# Reading a nanobody interface on a DUF3168 domain

The target is a DUF3168 domain-containing protein from Lactobacillaceae, with this sequence: MTSPMNMLLNSIRDSLKTGDIPVKSRLPDATVPEPFIVIGTHFDDDAPSGKNGYEVLTTDLQIDLFYSIDSRTALEETIYSVKAQIKHATPQITRVTSNTITDDSVGRDVYHVIFIVTAII

The binder is a nanobody, numbered sequentially along the chain, and its parent sequence at the start is: QVQLVESGGGLVQAGGSLRLSCAASGSVDRIVRSGWYRQAPGKQRELVAAILSGWEGGYADSVKGRFTISRDNAKNTVYLQMNSLKPGDTAVYYCNLLFLNNNPVYKYWGQGTQVTVSS

Predicted complex (target, then binder):
């Protein structure tokens, strides 16, 4: 029996497979070229269960996109498409937000897009 | 208003172990990425290890298999377990945390902790 969180993650992974960006389960080492998306295993309990009368599992899933710093325009197109793929992966997803920074989390300067996914499970 | 305090550095013989800690103080909603960097004299700061919102980290080739990054979300603390230390690991080690507080992402650096590995 697959847990609700694993069903959510599988739906997102399946939706992202329609694009060309590889999906990883962990932050890869410096030899893996961008772009790539990371969807890790989560034990994230940030949202209390049952608050506001809903029976929900923790809903704040983090998805990270790492992208070349060569073109902001190409990045923005990619953010748009990836956000849409996540949002439409399953009806349980109600909100997807993104924050973009430049960082060196992978041993070189990259764009790092942090998606926070809210879902009712 | 977030401050980072590194601890756990020091002098150790080659082959030994150290555990670095980086504790975040202040109002923090969510740590979205934690990293350890090091800078040896005369060299540029380099990434050693990083971890996102899971338990598995990524590592520089020079430390893979010897170092382990982990975090304790209840304590807002990030750790670097360093085993099988070599003189080439001698450096000042810095933690770097990315926080998400009400939407903007903030980047904070610690002050650094010295690690010296003698042969």
């Amino acid at each position: 029996m697959t847990s609700p969180m694993n069903m959510l993650l599988n739906s997102i992974r399946d939706s992202l497979k329609t694009g060309d960006i590889p999906v990883k389960s962990r932050l890869p080492d410096a030899t893996v070229p961008e772009p790539f998306i990371v969807i890790g295993t989560h034990f994230d309990d940030d949202a209390p269960s049952g608050k506001n009368g809903y029976e929900v599992l923790t809903t704040d899933l983090q998805i990270d996109l790492f992208y070349s710093i060569d073109s902001r325009t190409a990045l923005e197109e990619t953010i748009y498409s990836v956000k849409a793929q996540i949002k439409h992966a399953t009806p349980q997803i109600t909100r997807v937000t993104s924050n973009t920074i430049t960082d060196d989390s992978v041993g070189r300067d990259v764009y790092h897009v942090i998606f926070i996914v809210t879902a009712i499970i | 208003q977030v401050q980072l305090v590194e601890s756990g550095g020091g002098l150790v013989q080659a082959g030994g172990s150290l555990r670095l800690s980086c504790a975040a103080s202040g109002s923090v909603d969510r740590i979205v990425r934690s990293g350890w960097y090091r800078q040896a004299p005369g060299k540029q700061r380099e990434l050693v290890a990083a971890i996102l919102s899971g338990w598995e980290g990524g590592y520089a080739d020079s430390v893979k298999g010897r170092f382990t990054i982990s975090r304790d979300n209840a304590k807002n603390t990030v750790y670097l377990q360093m085993n099988s230390l070599k003189p080439g690991d001698t450096a000042v080690y810095y933690c770097n945390l990315l926080f998400l507080n009400n939407n903007p992402v903030y980047k904070y650096w610690g002050q650094g902790t010295q690690v010296t590995v003698s042969s």

The structures and the binding outcomes described here are all predictions computed from modelled complexes of target and binder, not measurements.

## CDR3 position 107 and the CDR2 floor

The first mutant carries the change Lys107 to Asn. In the parent sequence, Lys107 sits in CDR3 and makes light contact with the target's Thr102 and Asp103. Carrying Asn107, the binder is predicted to form a weaker interaction with the target than the parent sequence does, so Lys107 stays. Asn107 has no steady contact with the target. The likely reason is charge: lysine is positive and suits a neighbourhood containing Asp103, while asparagine is neutral and shorter.

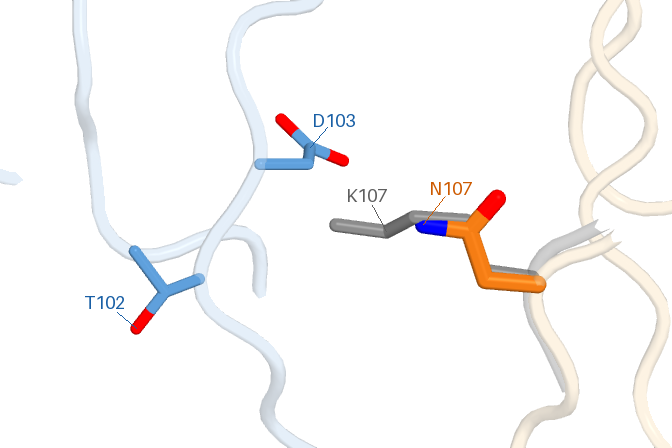
Close-up of Lys107 to Asn, with the old side chain in gray, the new one in orange, and the target's Thr102 and Asp103 in blue. The close-ups each come from a single predicted structure, whose polar contacts are dashed; the text counts only contacts that most of the models share.

The next mutant combines two changes, Ala50 to Ile in CDR2 and Lys107 to Thr in CDR3. Ala50 lightly touches the target's Leu27 and Ser105, and Lys107 has the contacts already described. Predicted outcome of the pair: it strongly destabilizes the complex with the target, and the parent sequence is kept. The model does not settle on a reliable placement of this binder, so no new contacts can be read. Threonine removes the positive charge and isoleucine adds bulk at position 50, but the pair does not show which matters more.

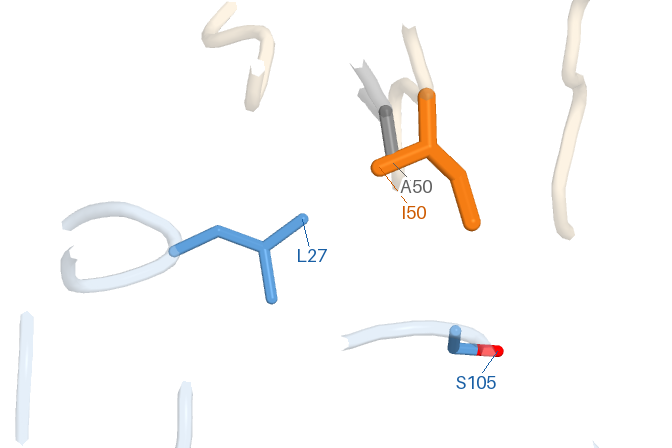
Close-up of Ala50 to Ile, with the target's Leu27 and Ser105.

Now consider Leu52 to Glu, also in CDR2. Leu52 packs against Leu27, Val38, Asp64 and Phe66 of the target, a largely greasy group with one acid in it. From what the model says, this change likely diminishes binding by a large margin, and Leu52 remains. Here too the predicted pose is unreliable. Glutamate probably suits the site badly because it brings a negative charge to a greasy surface that also holds Asp64.

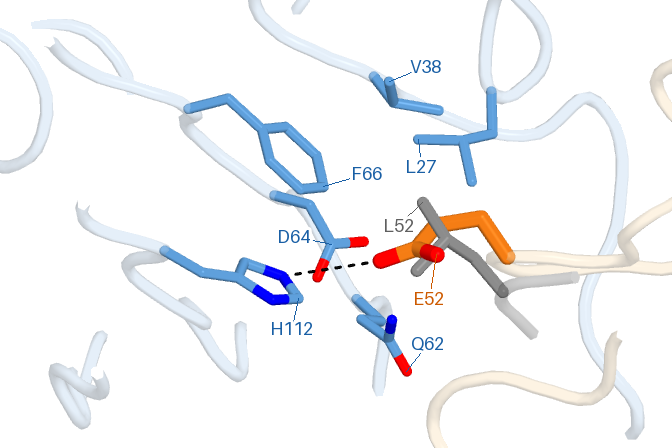
Close-up of Leu52 to Glu, with the target's Leu27, Val38, Gln62, Asp64, Phe66 and His112.

## CDR1 and CDR3 around Ile116

This mutant pairs Arg30 to Lys in CDR1 with Leu100 to Phe in CDR3. In the parent sequence both residues pack on the target's Ile116. In the double mutant, the predicted interaction with the target is weakened, and neither change is carried forward. Lys30 now lightly touches Phe43 and Asp60, Phe100 lightly touches Asn99, and the binder's Val32 no longer packs on Gln62. A plausible reading is that losing both contacts with Ile116 costs greasy packing, though the two changes cannot be judged separately.

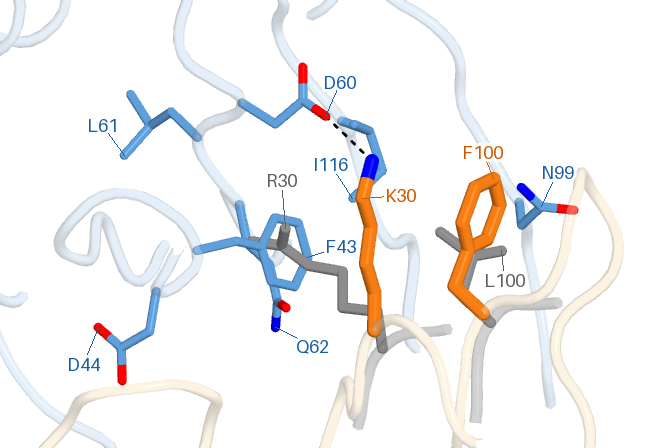
Close-up of Arg30 to Lys and Leu100 to Phe, with the target's Phe43, Asp44, Asp60, Leu61, Gln62, Asn99 and Ile116.

## CDR2 positions 52 and 53

Ser53 to Ala is a small change, the removal of one hydroxyl group. Ser53 packs on the target's Gln62. According to the structural model, the change leaves predicted binding about the same, and the parent sequence keeps its serine. Ala53 packs on Gln62 just as serine did, which suggests that the hydroxyl contributes little in this version of the interface.

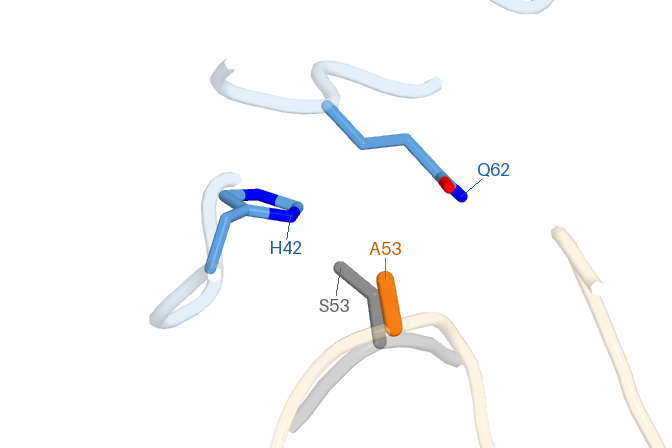
Close-up of Ser53 to Ala, with the target's His42 and Gln62.

At the neighbouring position, Leu52 to Ile swaps one greasy side chain for another of the same size but different branching. Leu52 has the same four partners as before: Leu27, Val38, Asp64 and Phe66. Carrying Ile52, the binder is predicted to interact with the target less strongly than the parent sequence, so leucine stays. Ile52 still packs on Leu27, Asp64 and Phe66 but loses Val38. Nearby, Ser53 loses its packing on Gln62, and the binder's Asp61 no longer sits close to the like-charged Asp29. Since the greasy character is unchanged, the shape of the side chain is the likelier cause.

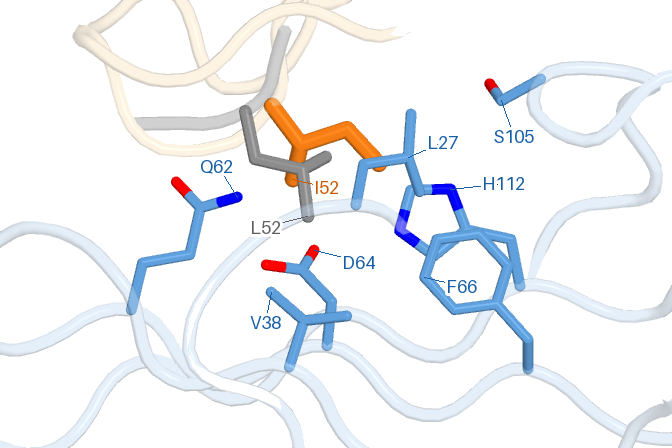
Close-up of Leu52 to Ile, with the target's Leu27, Val38, Gln62, Asp64, Phe66, Ser105 and His112.

## CDR3 positions 105 and 107

Val105 to Asn replaces a greasy side chain with a polar one. Val105 packs on Asn99, Ile101 and Ile114 of the target. Predicted outcome of Val105 to Asn: it destabilizes the complex with the target, and valine is retained. Asn105 finds no steady contact, and the binder's Arg30 also loses its packing on Ile116. A polar amide is probably a poor match for a surface built around two isoleucines.

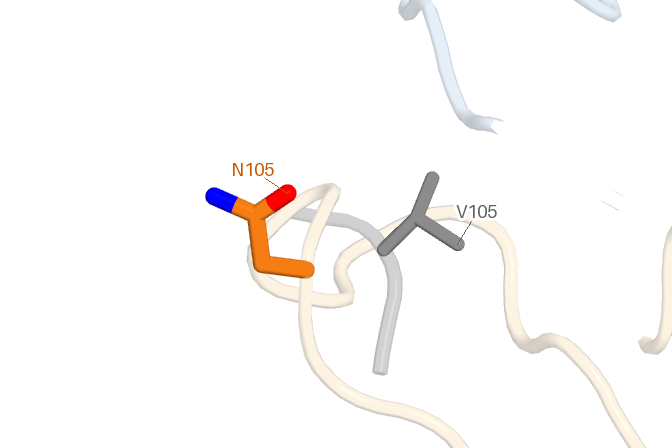
Close-up of Val105 to Asn, with the old binder laid onto the new pose and no target residue close enough to be drawn.

Lys107 to Ser returns to the lysine that lightly touches Thr102 and Asp103. From what the model says, this change likely diminishes binding severely, and Lys107 is kept. No reliable pose emerges, so the contacts cannot explain the size of the drop. Serine, like asparagine and threonine, lacks lysine's positive charge and its length, which fits the pattern at this position.

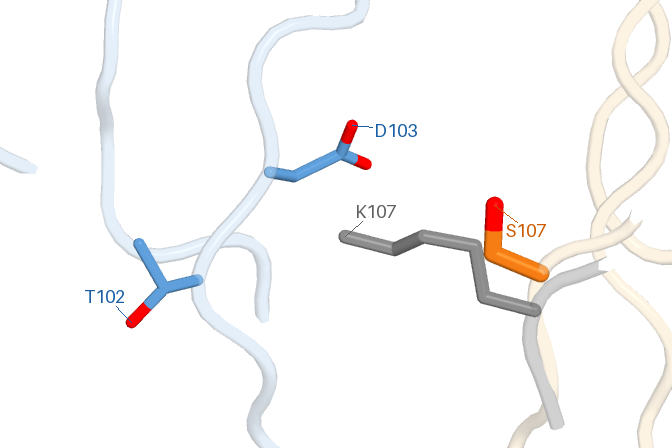
Close-up of Lys107 to Ser, with the target's Thr102 and Asp103.

## CDR2 beside Arg26

Glu56 to Ala removes a charged side chain in CDR2. In the parent sequence Glu56 forms a salt bridge with the target's Arg26. In the Ala56 mutant, the predicted interaction with the target is strengthened, and Ala56 becomes part of the parent sequence. Ala56 touches Arg26 only lightly. Elsewhere, the binder's Arg33 gains a salt bridge with Asp103, Ser53 trades its packing on Gln62 for a hydrogen bond to Asp64, and Trp55 now packs on Arg26. These gains may outweigh the lost salt bridge, a reminder that one attractive contact does not decide the whole interface.

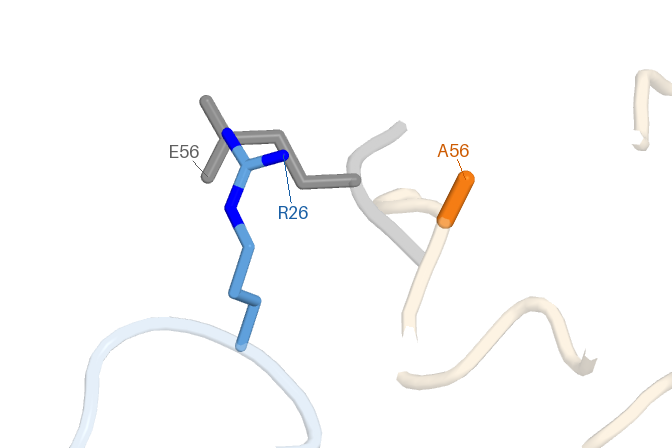
Close-up of Glu56 to Ala, with the target's Arg26.

The following mutant joins Ala56 to Asn with Pro104 to Leu in CDR3. Ala56 lightly touches Arg26, and Pro104 lightly touches the target's Asn99. According to the structural model, the pair decreases predicted binding to the target, so Ala56 and Pro104 stay. Asn56 packs on Arg26, but Leu104 has no steady contact. The hydrogen bond from Ser53 to Asp64 disappears, as does the backbone pairing between the binder's Gly58 and the target's Leu27. Those losses may explain the result, but not which change causes them.

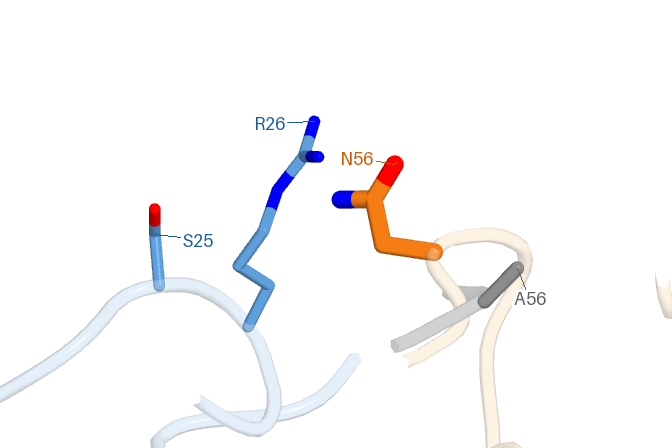
Close-up of Ala56 to Asn, with the target's Ser25 and Arg26.

Ser53 to Thr keeps the hydroxyl and adds a methyl group. In the current parent sequence, Ser53 packs on Gly40, pairs with Thr41 through the backbone and hydrogen-bonds to Asp64. Carrying Thr53, the binder is predicted to form a weaker interaction with the target than the parent sequence does, and serine remains. Thr53 only grazes Asp46 and Gln62. Arg33 loses its packing on Ser105, and Gly58 loses its pairing with Leu27. Because the hydroxyl is still there, the added bulk is the likelier problem.

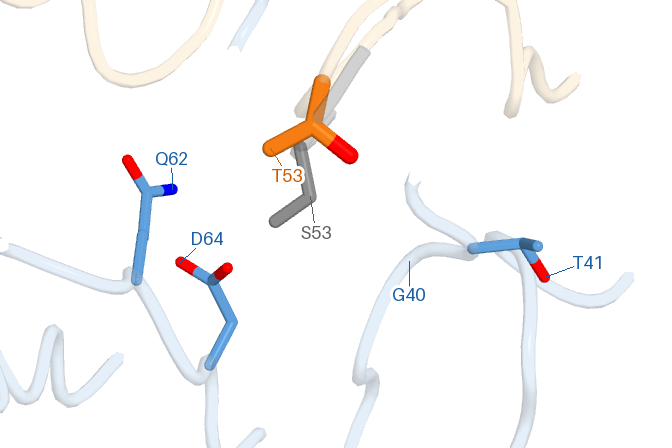
Close-up of Ser53 to Thr, with the target's Gly40, Thr41, Gln62 and Asp64.

## The CDR3 tip and CDR1

Pro104 to Ile changes a residue whose only contact is a light one with Asn99. Predicted outcome of Pro104 to Ile: it stabilizes the complex with the target, and Ile104 joins the parent sequence. Ile104 itself has no steady contact with the target. Lys107 gains a salt bridge with Asp103 but gives up a hydrogen bond to the backbone of Thr102, and Arg30 loses a salt bridge with Asp60. This mixed exchange does not clearly account for the gain.

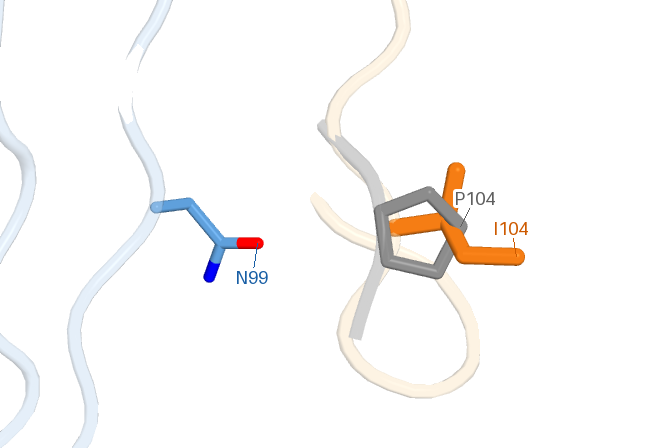
Close-up of Pro104 to Ile, with the target's Asn99.

Two greasy residues change together in the next mutant, Val32 to Leu in CDR1 and Leu100 to Met in CDR3. Val32 packs on Gln62 and Ile114, and its backbone hydrogen-bonds to Gln62; Leu100 packs on Ile116. From what the model says, the pair likely enhances binding, and both changes are carried forward. Leu32 keeps every contact of Val32, while Met100 lightly touches Asn99 and Ile116. Tyr37 now packs on Val106, and Arg45 and Lys107 hydrogen-bond to the backbones of Ser105 and Thr102. In return, Arg33 lets go of Ser105 and Lys107 loses its salt bridge with Asp103. Both new side chains preserve greasy character, but their separate contributions are unknown.

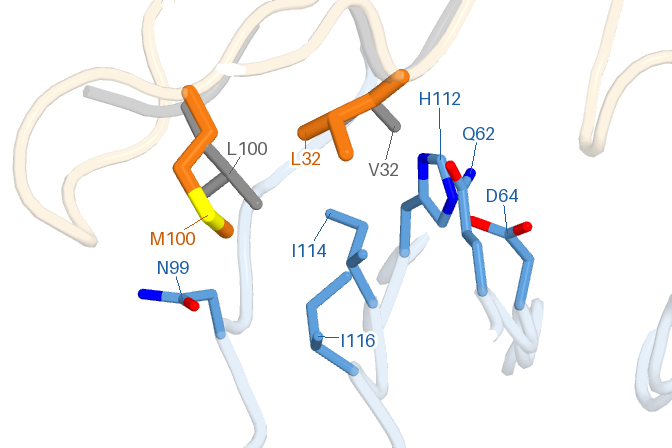
Close-up of Val32 to Leu and Leu100 to Met, with the target's Gln62, Asp64, Asn99, His112, Ile114 and Ile116.

## CDR1, CDR2 and CDR3 in combination

Here Leu32 to Phe is combined with Gly57 to Glu in CDR2. Leu32 has the contacts just described, and Gly57 lightly touches the target's Leu27. In this double mutant, the predicted interaction with the target is greatly weakened, and the parent sequence stands. Phe32 keeps its contacts and adds Ile116, Glu57 pairs with Leu27 through the backbone, and Leu98 gains packing on Ile114. Against that, Trp55 leaves Arg26, Gly58 loses its pairing with Leu27, and Val105 loses Ile114. The contacts do not explain so large a drop.

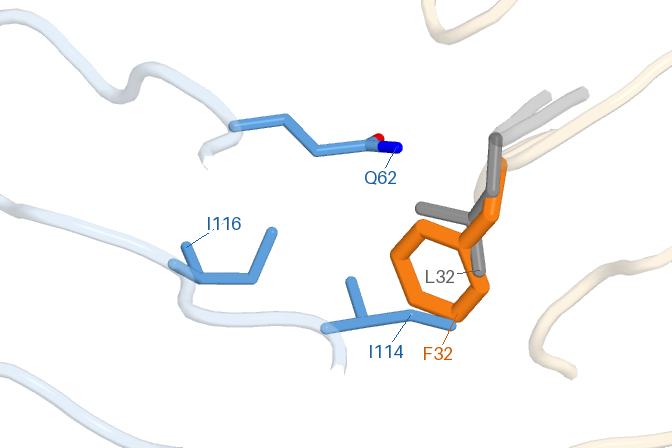
Close-up of Leu32 to Phe, with the target's Gln62, Ile114 and Ile116.

Another mutant carries Ala56 to His and Asn103 to Ser. Ala56 lightly touches Arg26, while the backbone of Asn103 hydrogen-bonds to the target's Asn99. According to the structural model, the pair greatly decreases predicted binding, and neither change is kept. His56 packs on Arg26, but Ser103 only brushes Asn99. Arg33 regains its contacts with Ser105 and Tyr37 hydrogen-bonds to Asp104, yet Tyr37 loses its packing on Ser105 and Val106, and Arg45 loses its hydrogen bond to Ser105. The missing hydrogen bond at position 103 may contribute, though the pair leaves this open.

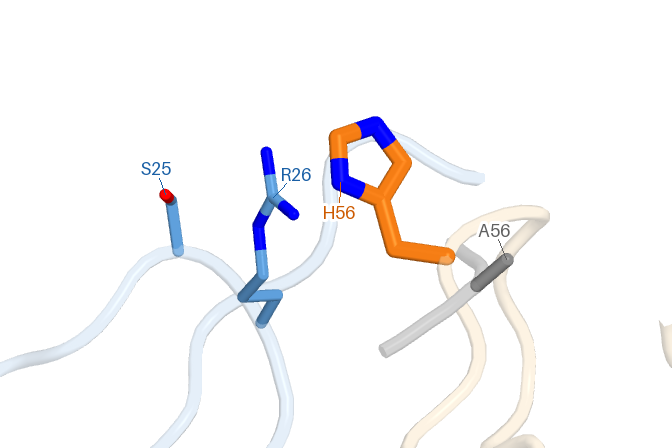
Close-up of Ala56 to His, with the target's Ser25 and Arg26.

Ala56 to Gly and Gly57 to Thr alter two adjacent CDR2 residues, which lightly touch Arg26 and Leu27 respectively. Carrying both, the binder is predicted to form a far weaker interaction with the target than the parent sequence does, which therefore remains unchanged. Gly56 lightly touches Ser25 and Thr41, and Thr57 touches Arg26 and Leu27. Leu52 loses Phe66, Tyr37 loses Val106, and Arg45 loses its hydrogen bond to Ser105. Reduced greasy packing may be part of the cause, but the two changes cannot be separated.

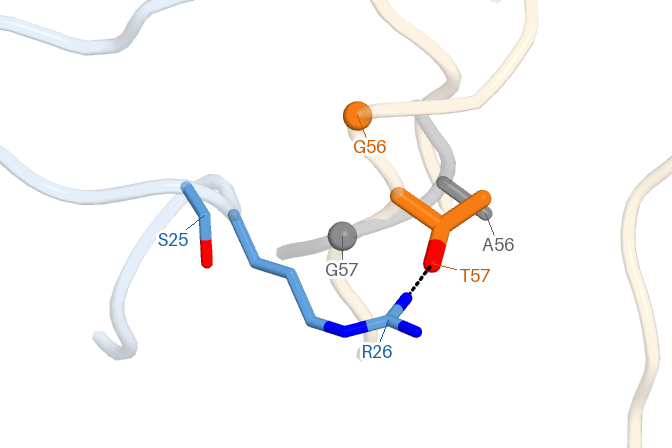
Close-up of Ala56 to Gly and Gly57 to Thr, with the old binder laid onto the new pose and the target's Ser25 and Arg26.

The best design overall is thus the parent sequence carrying Val32 to Leu, Glu56 to Ala, Leu100 to Met and Pro104 to Ile, and it is predicted to bind far better than the starting sequence: QVQLVESGGGLVQAGGSLRLSCAASGSVDRILRSGWYRQAPGKQRELVAAILSGWAGGYADSVKGRFTISRDNAKNTVYLQMNSLKPGDTAVYYCNLLFMNNNIVYKYWGQGTQVTVSS

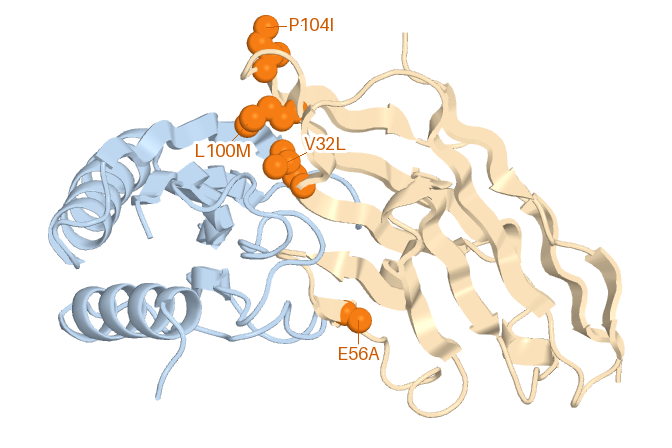
The whole final complex, with the target in pale blue, the binder in pale orange, and the side chains that differ from the start as orange spheres.

## What this target wants from a binder

The predictions favor greasy side chains at the centre of the interface. Position 52 wants leucine, against Leu27, Val38, Asp64 and Phe66: isoleucine is predicted to be worse and glutamate much worse. Position 105 wants a greasy residue such as valine, against Ile101 and Ile114, rather than asparagine. Leucine at 32 and methionine at 100 do well together, whereas phenylalanine at either position has appeared only in weaker pairs.

Around the target's Asp103 and Asp104, the predictions favor positive charge. Lysine at 107 outperforms every neutral replacement, although threonine was tried only alongside another change. Arg33 also forms a salt bridge with Asp103 in the final model, but its own position was never varied.

CDR2 appears to reward small residues near Arg26. Alanine at 56 is predicted to beat glutamate despite losing a salt bridge; asparagine, histidine and glycine there did worse, but always with a partner change. Position 53 tolerated alanine in the starting design, while threonine was worse later on. Glycine at 57 and asparagine at 103 are best kept for now, on evidence from pairs only. Isoleucine at 104 is favored for reasons the contacts do not reveal.

What to avoid, then, is negative charge or polarity in the greasy centre, loss of the lysine at 107, and added bulk at position 53.